Fitting a minibinder to a YdhG-like protein

Aromatic rings, hydroxyl groups and charged side chains lie close together on the surface of this target, a YdhG-like domain-containing protein from Bacilli. That poses a chemical problem: a binder has to cover nonpolar patches while offering new partners to any polar groups it takes away from water. All the structures and binding effects here come from a prediction model, and none from a laboratory test.

The target sequence, possibly a single domain, is: MTYQQKTLPTKVDPKEHIEALDVSKTKKEDGLKLLKIFTEETGEEPVMWGPSIIGYGIYEYTTTSGIEGVWPMTGFSIQKARFSLYLKFDKKISQQFLDRIGKYKAGVSCVYVNKLADIDEEVLREFIREGYQYMQSHFKTIDRL

The starting binder, a helical design of 67 residues, is: DEDEIDMMALFGLMDDAMAAMFNGDDEDSKELLKFFAKALKEMLKKSKNEEFKEEVKEFYKFLKKKN

Computed backbone of the complex, before any changes:
């Protein structure tokens, strides 16, 4: 049985995606701010992965069971109730920022935030920057697919 | 360090499965979850970090509930 990755890059414009979401005006404004923050701190262009993930950078991975894939190094997605921030890197590094960032809930692969007002923007910027650099130093980088 | 890198590889598989589930592709989601579960088992056999293993086991229990 061969793994085939289902979520792939699309040509959908991330800004247009955010503006078209069926969510509150405040959620869209927070989403556009996140788009700006992630773009500035990574230095990468945002890319839509599947229907909802706004990703930055691309890395290749191979699991111990031999499964190969590609994934964005960091990013976020917007849900009606909250934002998913893909900021789970090395646990020691991530926890230092999470201890200062504000109100969040931890998921397995991401950090959940209800609204940007609940977190400190400068801590978020540091977290994104340091996390992206960590990913670049530990994974093979792909420029495009 | 290797445990964290392995876990980040698993994040790709997990997020792909969750995205397929969100899109209503139940067959794709089930297939991806099988690969994820296999990778989790291999990681649990390899890792000596008990705190990390416990975190992985909790997520595995969550996935079994979706089945």
């Amino acid at each position: 049985m061969t793994y085939q990755q289902k979520t792939l890059p699309t040509k959908v414009d991330p800004k247009e995606h955010i503006e078209a979401l069926d969510v509150s005006k405040t959620k869209k404004e927070d989403g556009l701010k996140l788009l700006k923050i992630f773009t500035e701190e990574t230095g990468e262009e945002p890319v839509m992965w599947g229907p909802s993930i706004i990703g930055y950078g691309i890395y290749e991975y191979t699991t111990t069971s031999g499964i190969e894939g590609v994934w964005p190094m960091t990013g976020f997605s917007i849900q009606k109730a909250r934002f998913s921030l893909y900021l789970k890197f090395d646990k020691k590094i991530s926890q230092q920022f999470l201890d200062r960032i504000g109100k969040y809930k931890a998921g397995v692969s991401c950090v959940y935030v209800n609204k940007l007002a609940d977190i400190d923007e400068e801590v978020l910027r540091e977290f994104i920057r340091e996390g992206y650099q960590y990913m670049q130093s530990h994974f093979k980088t792909i420029d495009r697919l | 360090d290797e445990d964290e890198i392995d876990m980040m590889a698993l994040f790709g598989l997990m997020d792909d499965a969750m995205a397929a589930m969100f899109n209503g592709d139940d067959e794709d989601s089930k297939e991806l979850l099988k690969f994820f579960a296999k990778a989790l088992k291999e990681m649990l056999k390899k890792s000596k970090n008990e705190e990390f293993k416990e975190e992985v086991k909790e997520f595995y229990k969550f996935l079994k509930k979706k089945n």

Each step mutates the template, meaning the best binder so far, and is compared with it. The first template is the starting design, which the model cannot place on the target with confidence.

The first step, p.Phe22Arg in the binder's first helix, is predicted to be harmful. An aromatic ring gives way to a long, positively charged side chain, but neither version docks reliably, so contacts offer no explanation.

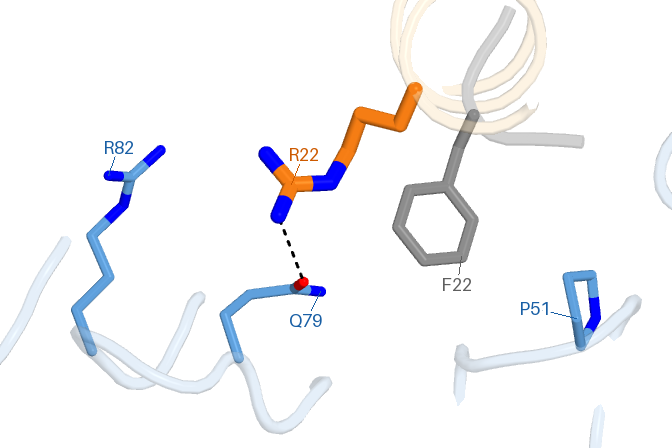
The p.Phe22Arg mutation near target Pro51, Gln79 and Arg82, with the old side chain gray, the new one orange and target residues blue. These views use one predicted model apiece and draw its polar contacts as dashes; the text counts only contacts that most of the models share.

Next, p.Met14Gly and p.Phe22Arg in the first helix are combined with p.Phe35His in the second, and predicted binding is weaker. All three remove hydrophobic character, and glycine tends to loosen a helix. The placement remains uncertain, and the mutations cannot be judged separately.

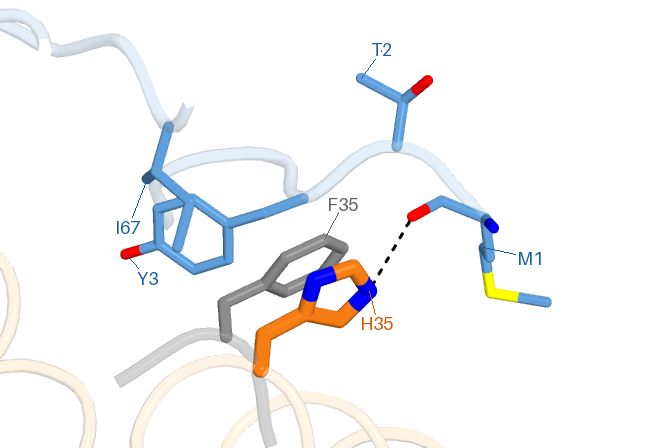
The p.Phe35His mutation with target Met1, Thr2, Tyr3 and Ile67.

With p.Asn23Asp, also in the first helix, predicted binding is weaker again. The side chain keeps its shape and gains a negative charge. There is still no trustworthy complex from which to read a cause.

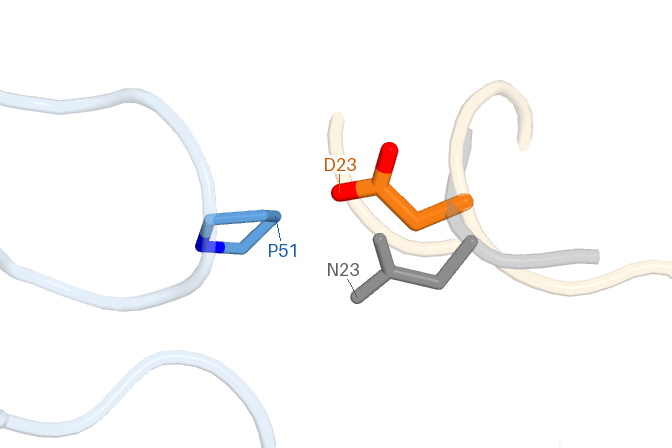
The p.Asn23Asp mutation near target Pro51.

The mutation p.Gly12Ala, in the middle of the first helix, is predicted to be helpful. The binder now takes up a definite position, with the new methyl group against the target's Tyr61 and Trp71. Alanine favors a helix more than glycine does and gives these rings a small nonpolar surface to rest on, so both effects may contribute. This design becomes the template.

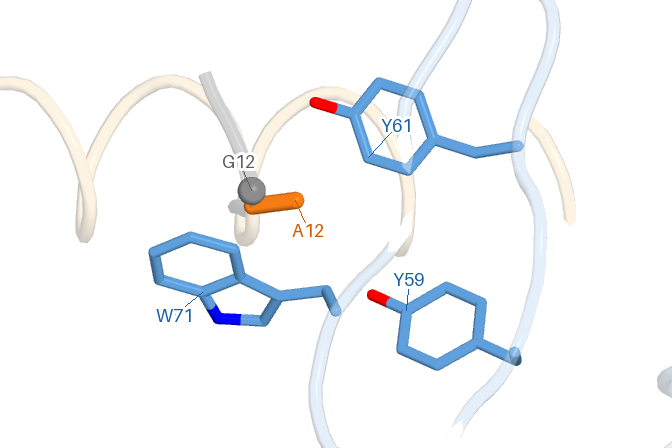
The p.Gly12Ala mutation with target Tyr59, Tyr61 and Trp71.

In the second helix, p.Leu32Phe makes predicted binding weaker. The binder's Leu32 lies against the target's Tyr3 and Lys6, and with phenylalanine there the model loses confidence in the whole arrangement. A broad, rigid ring may fit poorly in a space that accommodates leucine, which is retained.

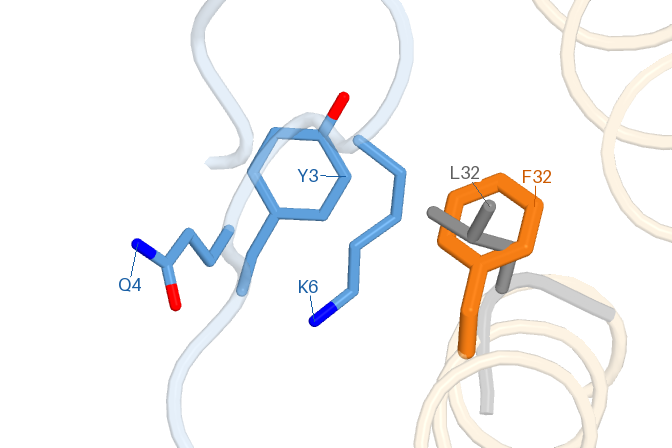
The p.Leu32Phe variant laid onto the earlier design's pose, with target Tyr3, Gln4 and Lys6.

Farther along that helix comes p.Met43Trp, and predicted binding is much stronger. Neither methionine nor tryptophan makes lasting contact with the target. Elsewhere, the binder's Phe11 gains packing on target Val108, while its Asp16 gains a hydrogen bond to target Tyr3 and packing on Gln5. Other contacts go, including the hydrogen bond from binder Glu4 to target Tyr134. The effect appears indirect, perhaps because the larger ring settles the binder's own helices. The template now carries Ala12 and Trp43.

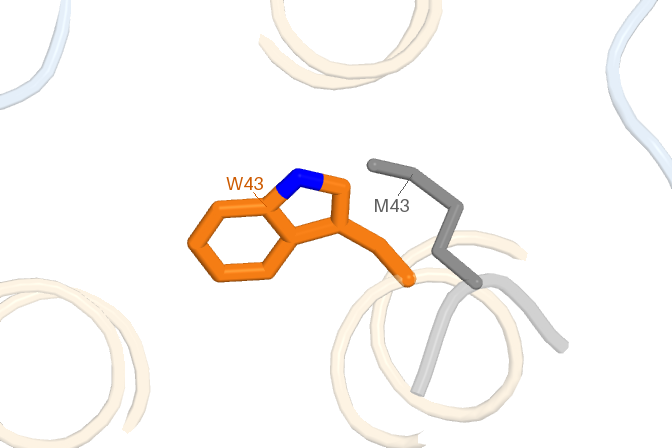
The p.Met43Trp mutation, with no target residue close enough to be drawn.

Lengthening an acid in the first helix, p.Asp16Glu, is predicted to be harmful. The binder's Asp16 hydrogen bonds to the target's Tyr3 and Thr7 and to the backbone of Lys6 and Thr7, and it packs against Gln5, Lys6 and Trp71. Glutamate keeps the backbone and Thr7 bonds but loses the one to Tyr3, along with the packing on Gln5 and Lys6. In this template, the extra carbon seems to put the carboxylate out of register with part of the network.

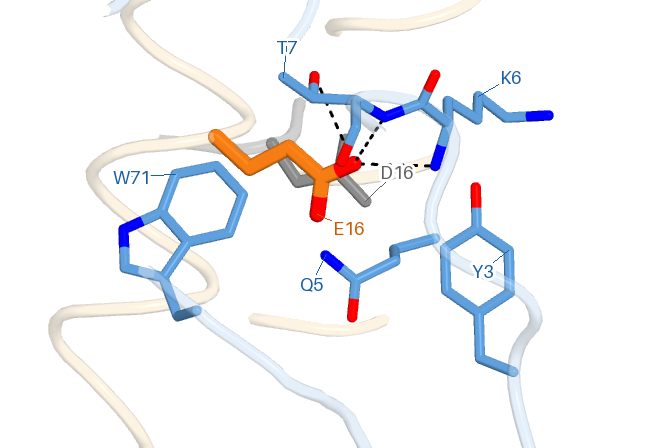
The p.Asp16Glu mutation with target Tyr3, Gln5, Lys6, Thr7 and Trp71.

Tried alone, p.Phe35His leaves predicted binding much weaker. Both rings touch the target's Met1, Thr2, Tyr3 and Ile67, so the difference probably lies in the character of the contact: histidine is smaller and more polar, a poorer cover for a largely nonpolar patch. The hydrogen bond from binder Lys46 to target Thr64 also disappears.

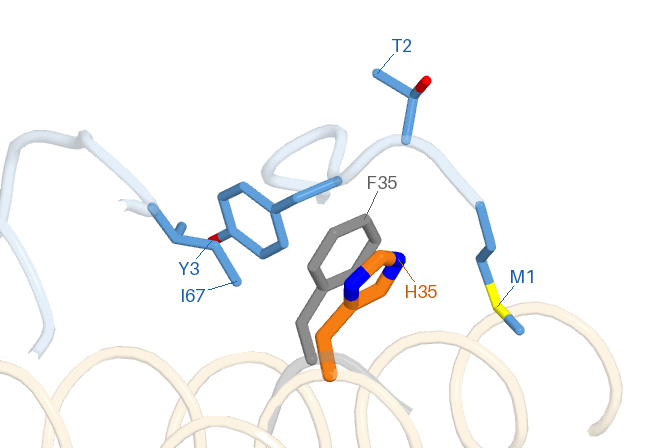
The p.Phe35His mutation against target Met1, Thr2, Tyr3 and Ile67.

A step with one mutation in each helix, p.Met14Phe, p.Asp28Gln and p.Phe52Tyr, is predicted to be very harmful. At binder position 14, phenylalanine keeps methionine's contact with target Val108 but not with Ser109. Glutamine at 28 still touches target Lys6 but has no charge to sustain the salt bridge, and tyrosine at 52 no longer rests on Val108. Any of these losses could matter.

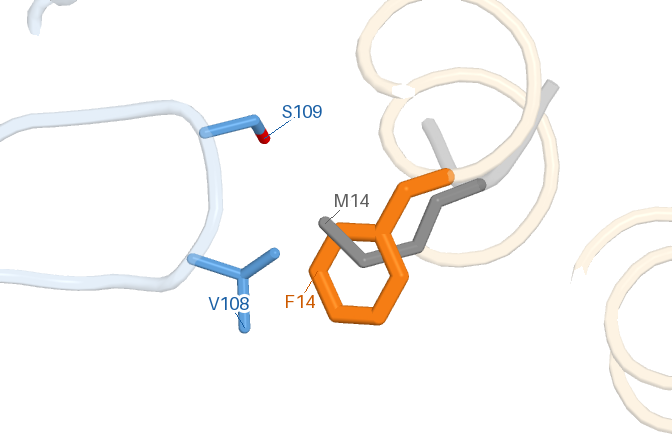
The p.Met14Phe mutation with target Val108 and Ser109.

Predicted binding is also much weaker when p.Ala9Leu, p.Asp16Pro and p.Glu55Phe are made together. In the template, binder Ala9 touches target Tyr61, Asp16 holds its polar network, and Glu55 in the third helix touches target Val108. The variant has no reliable placement. Proline is a natural suspect, since it disrupts helices and cannot supply aspartate's hydrogen bonds, but this step does not isolate it.

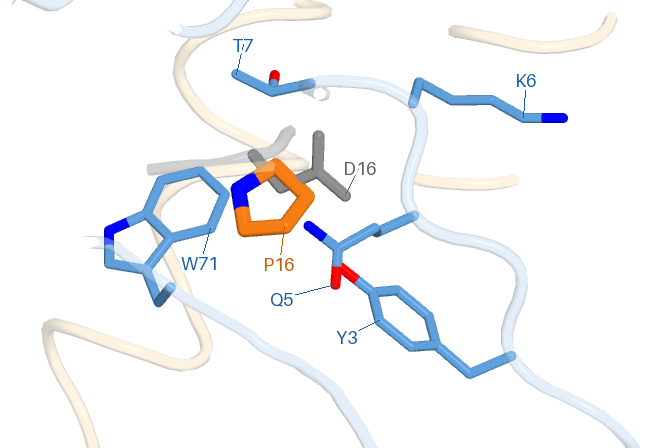
The p.Asp16Pro mutation, with the variant laid onto the earlier design's pose, near target Tyr3, Gln5, Lys6, Thr7 and Trp71.

Reversing the charge with p.Asp16Lys gives weaker predicted binding. Lysine finds hydrogen bonds to the target's Gln5, Tyr61 and Val70 backbone, but gives up aspartate's bonds to Tyr3, Lys6 and Thr7. The salt bridge from binder Asp28 to target Lys6 is lost too. Lysine's amine is a donor, so it presumably cannot replace an acceptor along this stretch of the target.

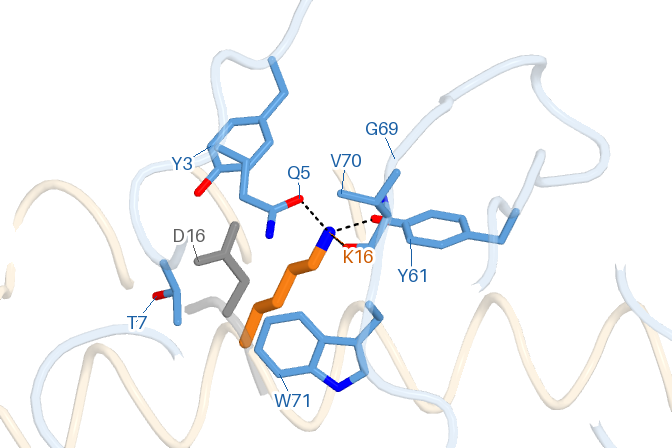
The p.Asp16Lys mutation with target Tyr3, Gln5, Thr7, Tyr61, Val70 and Trp71.

Adding a hydroxyl in the first helix, p.Phe11Tyr, is predicted to be very harmful. The ring still packs on the target's Val108 and Ser109 and now reaches Lys88, while binder Asp16 loses its bond to target Tyr3. The hydroxyl gains no hydrogen bond to the target, so it may pay the cost of leaving water without compensation.

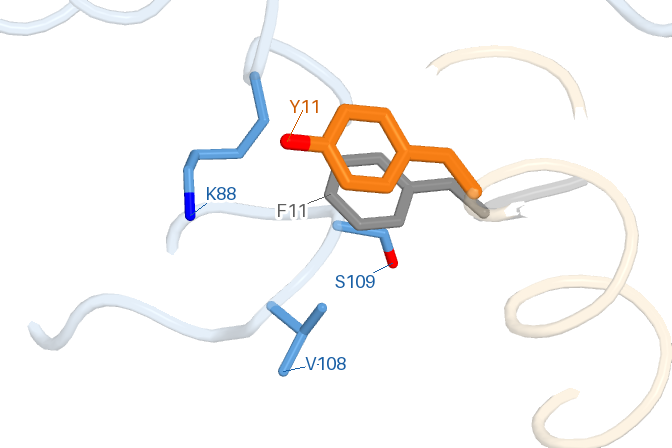
The p.Phe11Tyr mutation with target Lys88, Val108 and Ser109.

One turn earlier, p.Met8Asn makes predicted binding much weaker. Either residue hydrogen bonds through its backbone to target Tyr59 and touches target Met135 and Phe139. Those last two are hydrophobic, and a short polar amide probably serves them far less well than methionine's flexible, nonpolar chain.

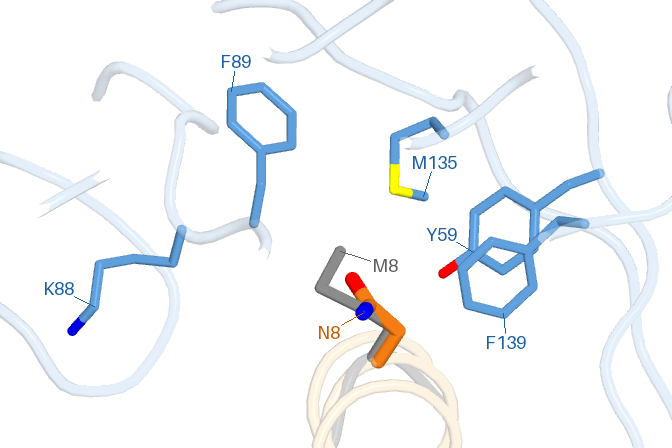
The p.Met8Asn mutation with target Tyr59, Lys88, Phe89, Met135 and Phe139.

In the third helix, p.Glu55Ala is predicted to be very harmful. Glutamate packs against target Val108, which alanine only grazes. That seems a small loss for so large an effect, and the contacts leave it mostly unexplained.

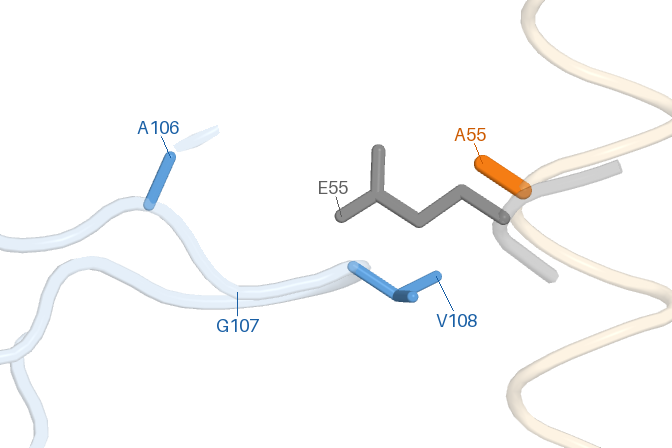
The p.Glu55Ala mutation near target Ala106, Gly107 and Val108.

The next step combines p.Ala19Val, p.Phe22Arg and p.Lys38Ile, and predicted binding is stronger. Alanine at binder position 19 touches only target Thr7, whereas valine also reaches Pro51 and Ile53, suitable partners for a branched hydrocarbon. Arg22 meets target Gln79, where phenylalanine had no persistent contact. In the second helix, Lys38 had packed on target Met1 and Ser65, while isoleucine just brushes Ser65 and Ile67. Binder Glu4 also regains its bond to target Tyr134.

No single mutation can take the credit, and p.Phe22Arg alone was predicted to be harmful in the starting design. All three join Ala12 and Trp43 in the template.

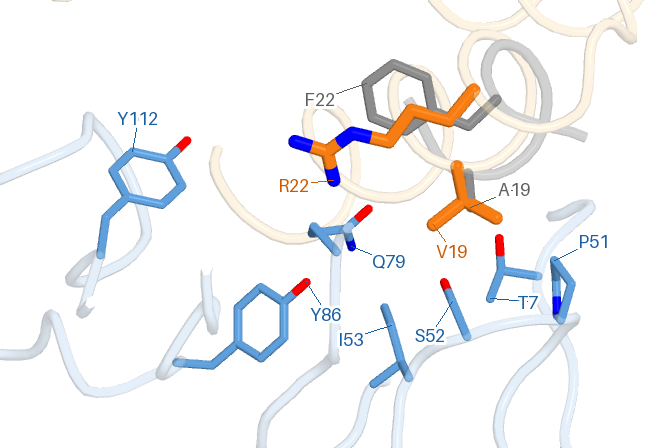
The p.Ala19Val and p.Phe22Arg mutations with target Thr7, Pro51, Ile53, Gln79, Tyr86 and Tyr112.

Back in the first helix, p.Asp15Glu is predicted to be harmless, with no clear gain. Both acids pack on target Trp71 and hydrogen bond to Ser109, and glutamate adds packing on Tyr86 and Ser109. The site seems to accept either length, and the template keeps aspartate.

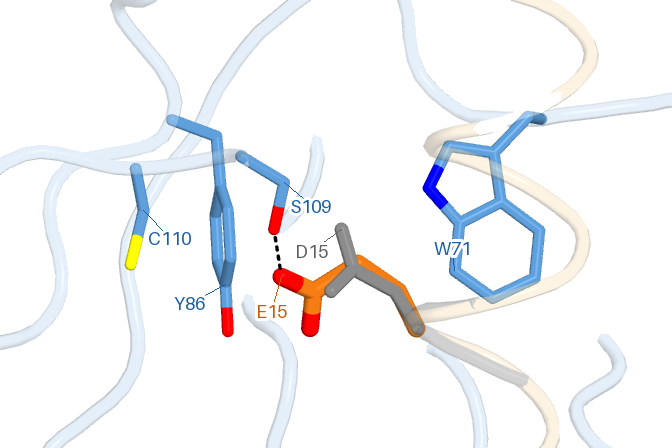
The p.Asp15Glu mutation with target Trp71, Tyr86, Ser109 and Cys110.

When p.Asp16Glu is repeated on this newer template, predicted binding is about the same. This time glutamate keeps the bond to target Tyr3, the backbone bonds and the packing on Gln5 and Lys6, though it loses the bond to the Thr7 side chain. Binder Glu31 also gains a salt bridge to target Lys6. Preserving more of the network may be why the longer acid is now tolerated. Asp16 stays.

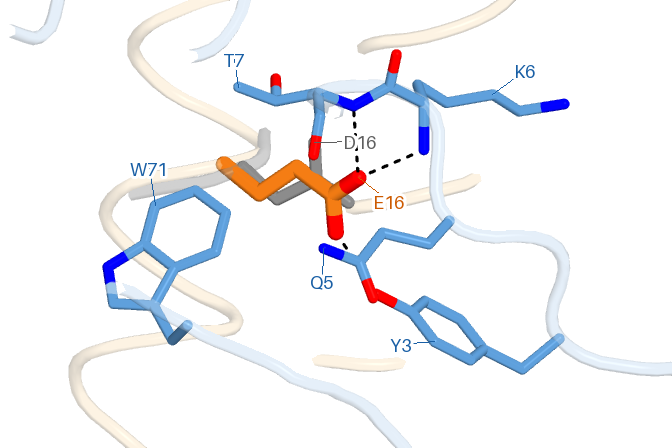
The p.Asp16Glu mutation amid target Tyr3, Gln5, Lys6, Thr7 and Trp71.

With p.Glu55Trp, predicted binding is much weaker. Tryptophan packs on the target's Gly107 and Val108, which glutamate only skims in this template, so more contact is no guarantee of improvement. Since alanine also fares badly here, glutamate's charge or its role within the binder may matter, though the contacts do not establish that.

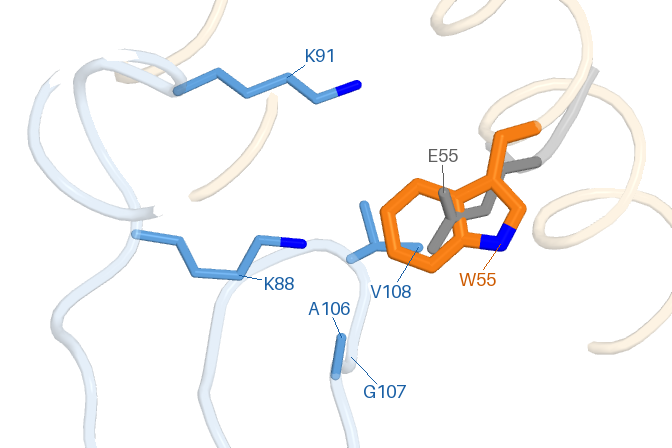
The p.Glu55Trp mutation with target Lys88, Lys91, Gly107 and Val108.

At the binder's N-terminus, p.Asp1Glu leaves predicted binding essentially unchanged. Either acid makes only glancing contact with target His138, as might be expected of a loose chain end. The template is kept.

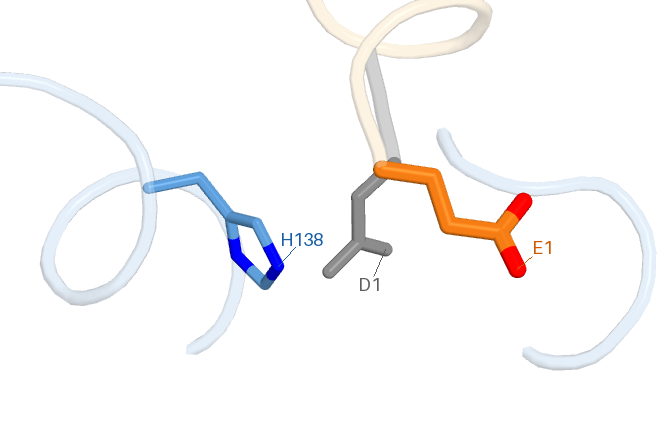
The p.Asp1Glu mutation near target His138.

The best design overall carries p.Gly12Ala, p.Ala19Val, p.Phe22Arg, p.Lys38Ile and p.Met43Trp. Its predicted binding is much stronger than that of the start, and its interface is modelled with confidence.

Its sequence is: DEDEIDMMALFALMDDAMVAMRNGDDEDSKELLKFFAIALKEWLKKSKNEEFKEEVKEFYKFLKKKN

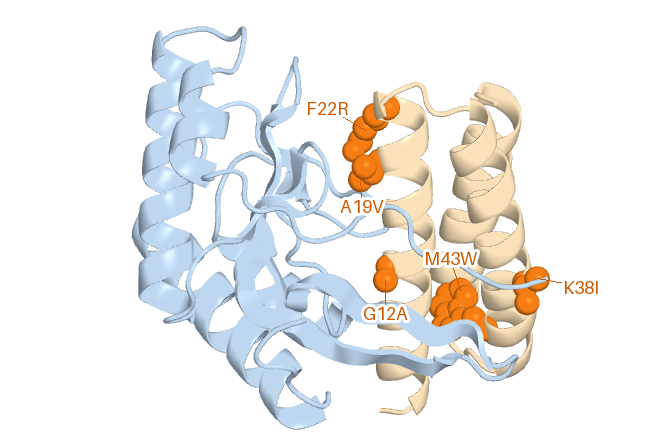
The whole final complex, with the target pale blue, the binder pale orange and side chains that differ from the start as orange spheres.

The predictions favor a binder whose first helix carries most of the interface and matches the target's chemistry patch by patch. On the nonpolar side, that means Met8 against target Met135 and Phe139, Phe11 against target Val108 and Ser109, and a small Ala12 against target Tyr61 and Trp71. Val19 and Arg22 extend the contact to target Pro51, Ile53 and Gln79, although they are supported only as part of a group with Ile38. On the polar side, the model prefers an acid at binder position 16, most consistently aspartate, to bond with target Tyr3, Lys6 and Thr7. Either acid serves at position 15, beside target Ser109.

In the second helix, the predictions favor Leu32 and Phe35 against the target's N-terminal residues and Trp43 away from the interface, while Glu42 and Lys46 hydrogen bond to target Ser65 and Thr64. In the third, Phe52 and Phe59 rest on target Val108, and Glu55 is best left alone. The changes to avoid, by these predictions, are more polar replacements at binder positions 8, 11 and 35, glycine at 12, lysine or probably proline at 16, a bulky ring at 32, and alanine or tryptophan at 55.